# Shaping a minibinder for a WYL domain-containing protein

A tyrosine on one strand of the target, a WYL domain-containing protein, offers a binder both a ring to lean on and a hydroxyl for hydrogen bonding. A 93-residue minibinder covers the surrounding site with its first and third helices.

Target sequence: MHMDTGELKSHKHDTISLLEIVSMEGRYYMARFYLDGQGYVLTDPHDKPVLFSGACAVREYFHDYQVASTEVIPPTGTDEMIGMPDSSGETMRVPL

Starting binder: SIYEELAYKKLSKIMDLAIDLRHTFRKYDSDEDVKKIKRLVKEIFETADELIKLLKEFAKAAPGKKKWVAFVAMLAGENVIYAGKILKEVENN

In silico complex, binder last:
Amino acid sequence: MHMDTGELKSHKHDTISLLEIVSMEGRYYMARFYLDGQGYVLTDPHDKPVLFSGACAVREYFHDYQVASTEVIPPTGTDEMIGMPDSSGETMRVPL
Amino acid sequence: SIYEELAYKKLSKIMDLAIDLRHTFRKYDSDEDVKKIKRLVKEIFETADELIKLLKEFAKAAPGKKKWVAFVAMLAGENVIYAGKILKEVENN
Repeated sequence: MHMDTGELKSHKHDTISLLEIVSMEGRYYMARFYLDGQGYVLTDPHDKPVLFSGACAVREYFHDYQVASTEVIPPTGTDEMIGMPDSSGETMRVPL
Repeated sequence: SIYEELAYKKLSKIMDLAIDLRHTFRKYDSDEDVKKIKRLVKEIFETADELIKLLKEFAKAAPGKKKWVAFVAMLAGENVIYAGKILKEVENN
């Protein structure tokens, strides 16, 4: 599901159970977050994902929100597409 | 593993420092603000150096983790580059 920046402001008192900082190719990040068991991608008012220039920029953007947990998600690279896992067989996550 | 847990703590510290640095830099006005910026940059550099040393040890102990090590190093490096740019800006004043 998608939630734009304006709609997100109405949830300042709600708890985001998980904030995912998703690394994209080209040194950009997007934010994916979970509210009330539903996952959302943060978008602008035109339903386009907000792109951040750094992982800490995403964490800073959500500073005023109640965030229970934060993880950084690497790009899924071509190695996963060829069936050769890069790690212990799971998608790598970096908790903050 | 203990390596991974220690690395996460250092990376999280670097990111918190970078956020504080960004807030201080955006509104800096006084000599006190410049002193705080320099302190934050120094802490970022020192913590990143500690993290890189830890990552080198982990890569030796677990060669199959080289992509994980590279990703964590890249995240730390992003913040080190930012801190260096900020330091250069305040030293040019």

All structures and binding outcomes here are computed predictions, with nothing measured in the laboratory. Each candidate modifies the current lead, initially the starting binder. Target residues are always marked as such; the rest are the binder's.

## Helix 3 and the rim of helix 1

Q: How does Y82D stack up against the starting binder?

A: Far ahead in predicted binding. Y82 on helix 3 has no stable partner, whereas aspartate forms a salt bridge with R27 in a target loop. E78 also settles against that arginine, though K67 loses its bridge to target D79. The new charge pair probably drives the gain, and this candidate becomes the current lead.

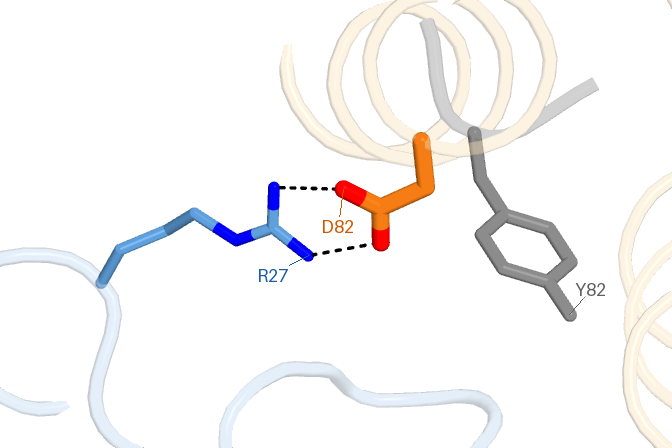
Y82D beside target R27, with the old side chain gray, the new one orange and target residues blue. Only one of the repeated predictions is pictured each time, with dashes for its possible hydrogen bonds; the text goes by what most predictions agree on, which may be fewer bonds.

Q: Should L11K/E78W be avoided?

A: Yes, predicted binding drops sharply. In the current lead, L11 on helix 1 touches target L96, while E78 lies against target R27 and hydrogen-bonds to target Y29. The candidate cannot be placed reliably. Charge at a greasy contact, bulk at a polar one, or both could be responsible.

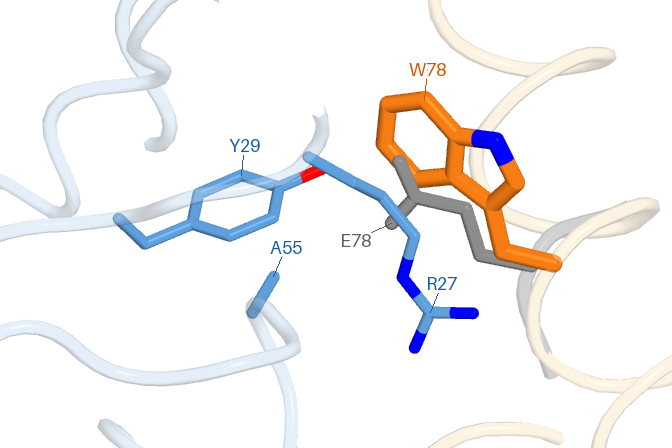
E78W laid onto the earlier design's pose, with target R27, Y29 and A55.

Q: Does S12A sacrifice binding strength?

A: No, predicted strength is preserved. Removing the hydroxyl from this helix 1 residue ends a hydrogen bond to target R59, which apparently contributes little. The current lead keeps serine.

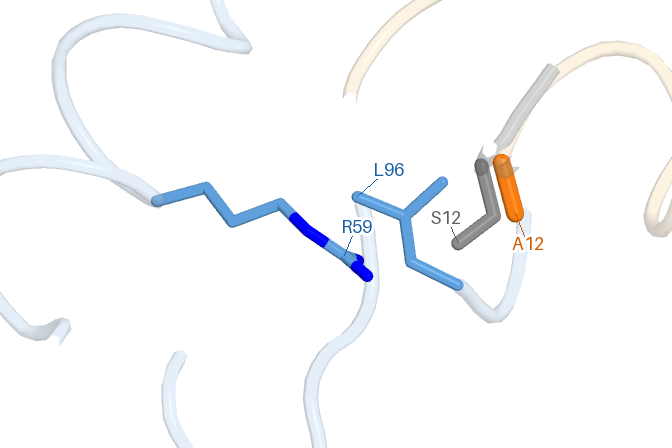
S12A with target R59 and L96.

## Facing the target's strands and helix

Q: How would L75M/E78K change the interaction?

A: It is predicted to weaken it greatly. L75 normally rests on target strand residues Y29 and V72, and lysine at 78 would bring positive charge toward target R27. Repulsion is plausible, but no dependable pose emerges, and this candidate cannot separate the two changes.

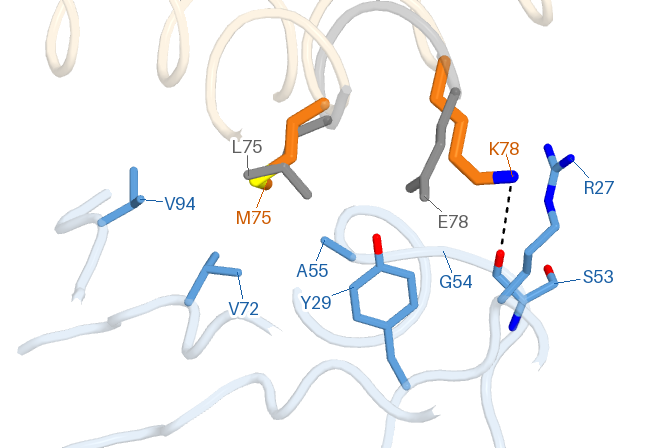
L75M/E78K among target R27, Y29, A55 and V72.

Q: Where does I19L stand against the current lead?

A: Behind it in modelled binding. I19 lies against target helix residues R59 and E60; leucine meets target C56 and E60 instead. M15 loses target C56 and S12 its hydrogen bond, although Y8 gains a bond to the backbone of target R93 and S12 reaches target L96. Leucine's different branching may unsettle helix 1.

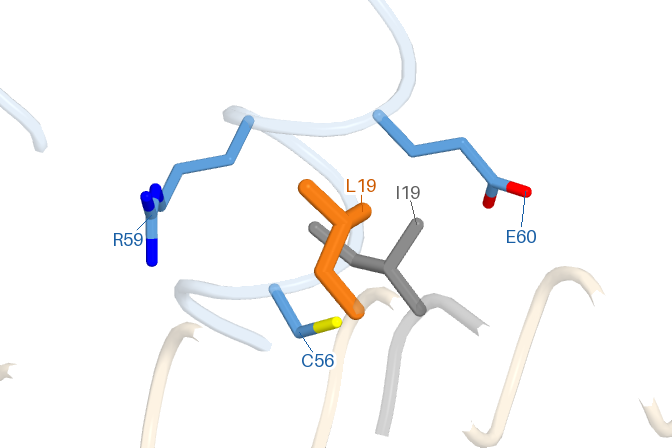
I19L with target C56, R59 and E60.

Q: Should E78K on its own be avoided?

A: Yes, computed binding falls steeply. Lysine merely grazes target S53, giving up glutamate's contacts with target R27 and Y29. The bridge from D82 to target R27 also disappears, as does M15's contact with target A55. Reversing this one charge seems to disrupt a whole polar network.

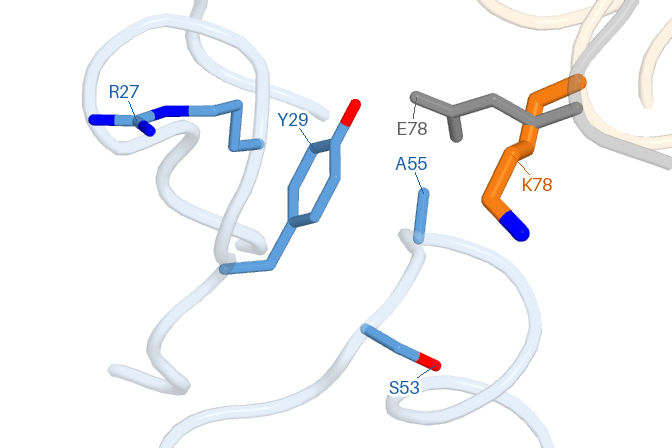
E78K with target R27, Y29, S53 and A55.

Q: Does A18M/E78A cost binding strength?

A: Yes, a great deal in the prediction, and the binder's placement becomes uncertain. Alanine at 78 cannot hydrogen-bond to target Y29, so losing glutamate may hurt even without repulsion. However, A18 only skims target C56, and a larger methionine there could also crowd the interface.

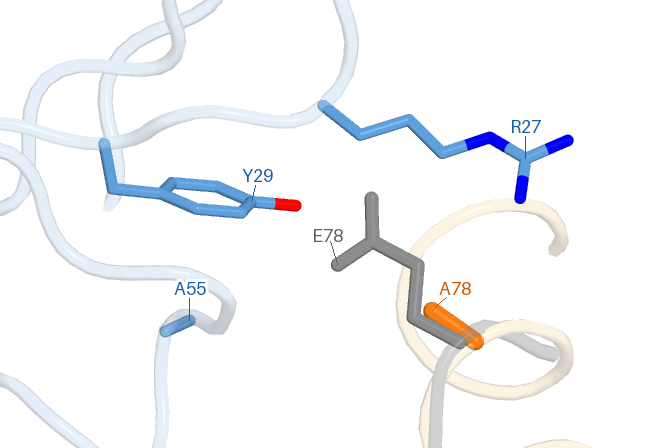
E78A with target R27, Y29 and A55.

Q: What would S12Y/L75W do to the interaction?

A: It is expected to weaken it severely. Large rings replace the serine bonded to target R59 and the leucine fitted against target Y29 and V72. Crowding is a reasonable guess, but there is no trustworthy bound structure to confirm it.

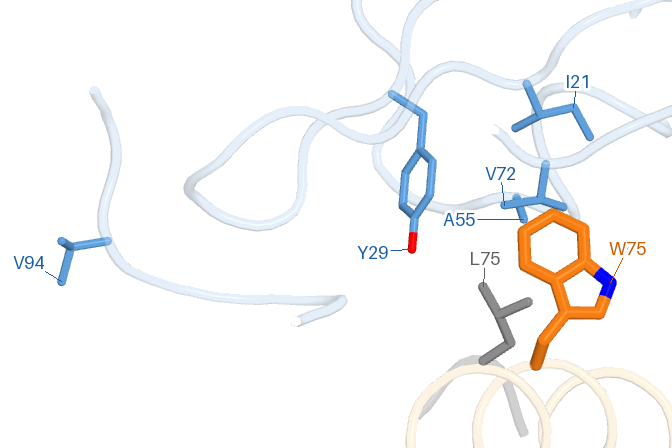
L75W with target I21, Y29, A55, V72 and V94.

Q: How does F71L/L75E compare with the current lead?

A: Far behind in predicted binding, with no convincing fit. F71 ordinarily spans a largely nonpolar patch including target V72, P74, M92 and V94. Leucine would cover less of it, while glutamate at 75 would place charge beside target V72. Either could undermine this hydrophobic contact.

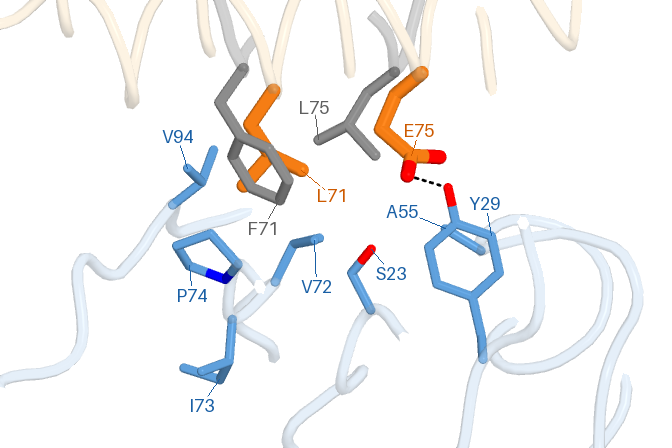
F71L/L75E with target S23, Y29, V72, P74 and V94.

## Along helix 1

Q: Is M15F/H23R a pair to avoid?

A: No, it boosts predicted binding and joins the current lead. Phenylalanine keeps methionine's partners, target A55, C56 and L96, perhaps filling the space more snugly. R23 loses histidine's hydrogen bond to target E60 but stays against it and reaches target H63. Elsewhere, E78 gains a bond to the backbone of target A55, and S12 releases target R59. Neither change can be credited alone.

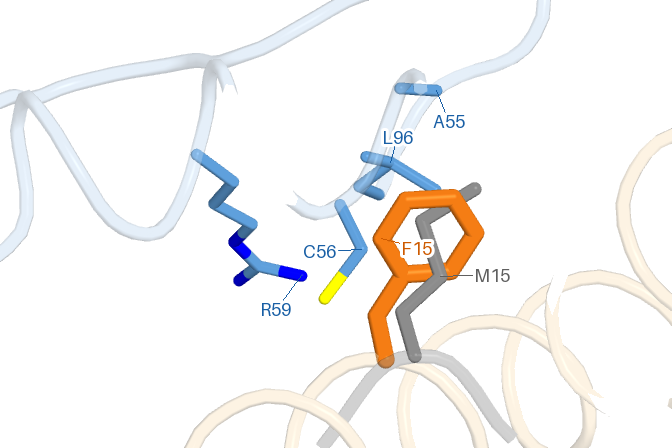
M15F with target A55, C56, R59 and L96.

Q: Does D16T give up binding strength?

A: No, computed strength holds. Threonine loses aspartate's salt bridge to target R59 and finds no lasting replacement. That pair seems dispensable, possibly because water competes for both charges. The current lead retains D16.

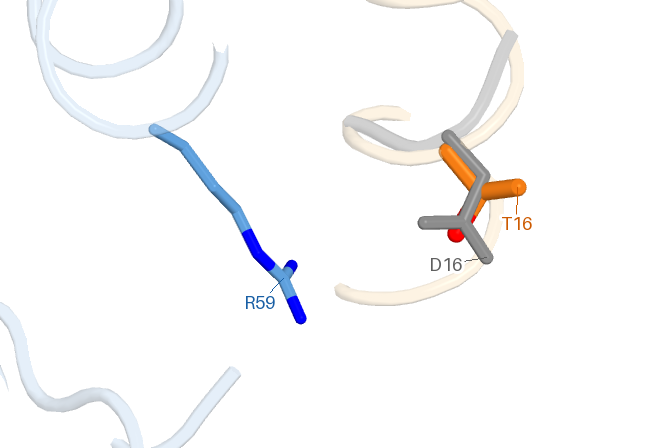
D16T beside target R59.

Q: How would I19V alter the interaction?

A: It is predicted to strengthen it, and the change is carried forward. Valine keeps target R59 and E60 and adds target C56 and H63, while F15 now reaches target R59. Unlike leucine, valine retains isoleucine's branch near the backbone, and its smaller size may let the helices sit closer.

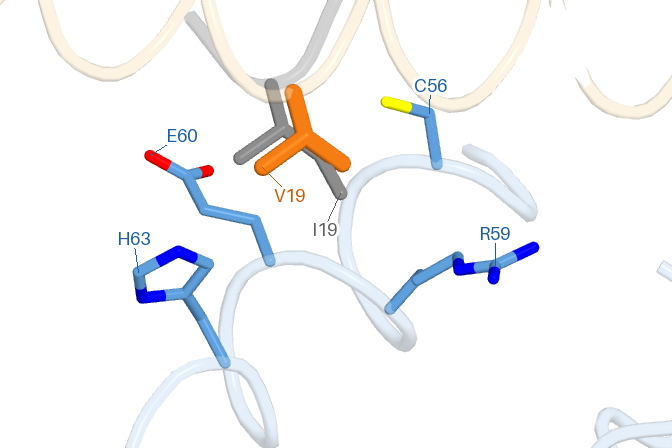
I19V with target C56, R59, E60 and H63.

## The flanks of helix 3

Q: How does K66P/K67R measure up to the current lead?

A: Roughly level in predicted binding, so it is not adopted. Neither residue at 66 engages the target consistently. Arginine at 67 still touches target D79 but loses lysine's salt bridge to it and the contact with target M84, suggesting that these matter little.

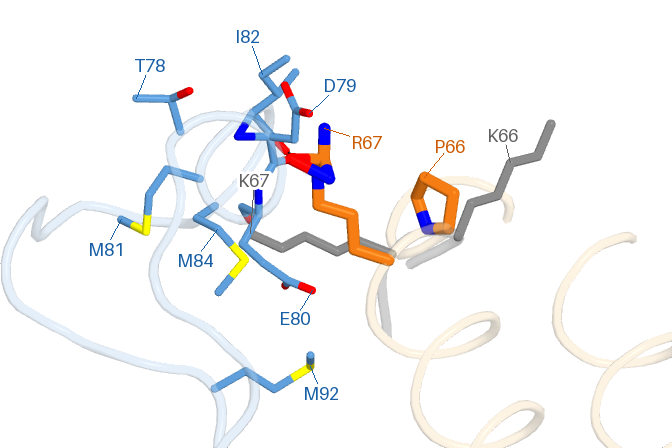
K66P/K67R near target D79, E80, M84 and M92.

Q: Should I81V be avoided?

A: Not necessarily; it is predicted to be neutral. Both side chains only brush target R27, so trimming a methyl group probably removes little. R23 gains a salt bridge to target D64 without evident benefit, and the current lead stands.

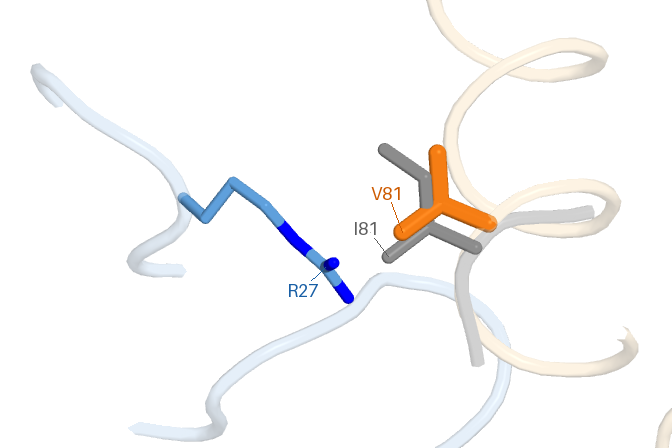
I81V beside target R27.

## Around the target's acidic residues

Q: Does R22E sacrifice binding strength?

A: Yes, predicted strength drops. R22 on helix 1 lies across target C56 and A57 and forms a salt bridge with target E60. Glutamate touches only target E60, setting two negative charges together. That likely outweighs F71's added contact with target I73.

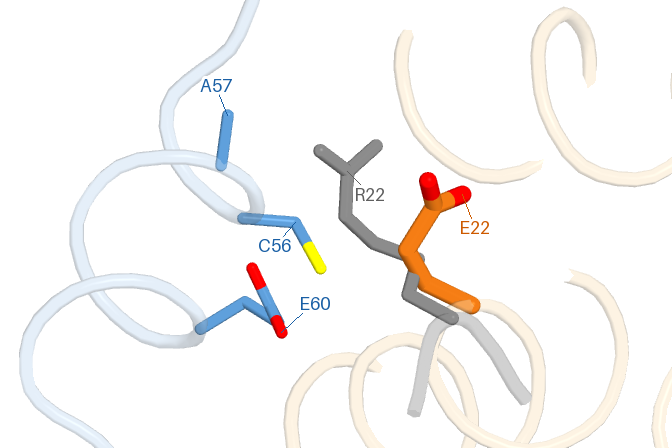
R22E with target C56, A57 and E60.

Q: How would R22V/K67R affect the interaction?

A: It likely wouldn't change predicted binding, and the current lead stays. V22 scarcely reaches target C56 and E60, while R67 trades target D79 and M84 for target M92. R23 forms bridges to target E60 and D64, perhaps compensating. Losing R22 thus appears tolerable here, whereas putting an acid in its place is costly.

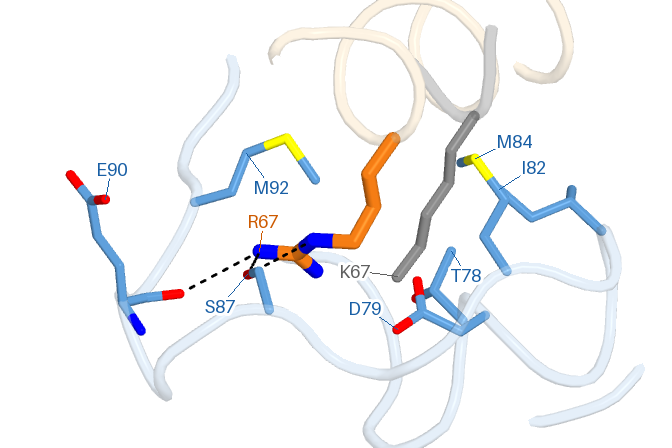
K67R with target D79, M84, E90 and M92.

## The whole interface

The best design carries M15F/I19V/H23R/Y82D. It has a confidently modelled interface and is predicted to bind far better than the start.

Final binder: SIYEELAYKKLSKIFDLAVDLRRTFRKYDSDEDVKKIKRLVKEIFETADELIKLLKEFAKAAPGKKKWVAFVAMLAGENVIDAGKILKEVENN

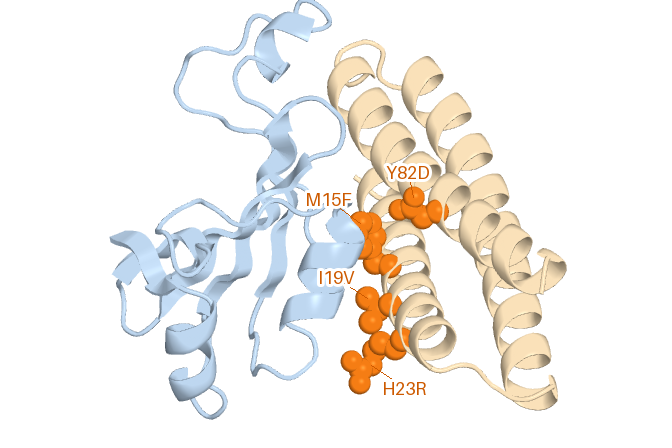
The final complex, with the target pale blue, the binder pale orange and side chains that differ from the start as orange spheres.

On helix 3, the predictions favor acids at 78 and 82. Both pair with target R27, and E78 also hydrogen-bonds to target Y29 and the backbone of target A55. Nonpolar F71 and L75 cover the target's strands and seem worth keeping, though they are changed only in combinations.

On helix 1, the predictions favor compact valine at 19, phenylalanine at 15 together with arginine at 23, and positive charge near target E60. Positions 12, 16, 66, 67 and 81 tolerate at least some substitution. The changes to avoid are lysine at 78, glutamate at 22 and leucine at 19, and probably any other loss of E78 or added bulk or charge at 75.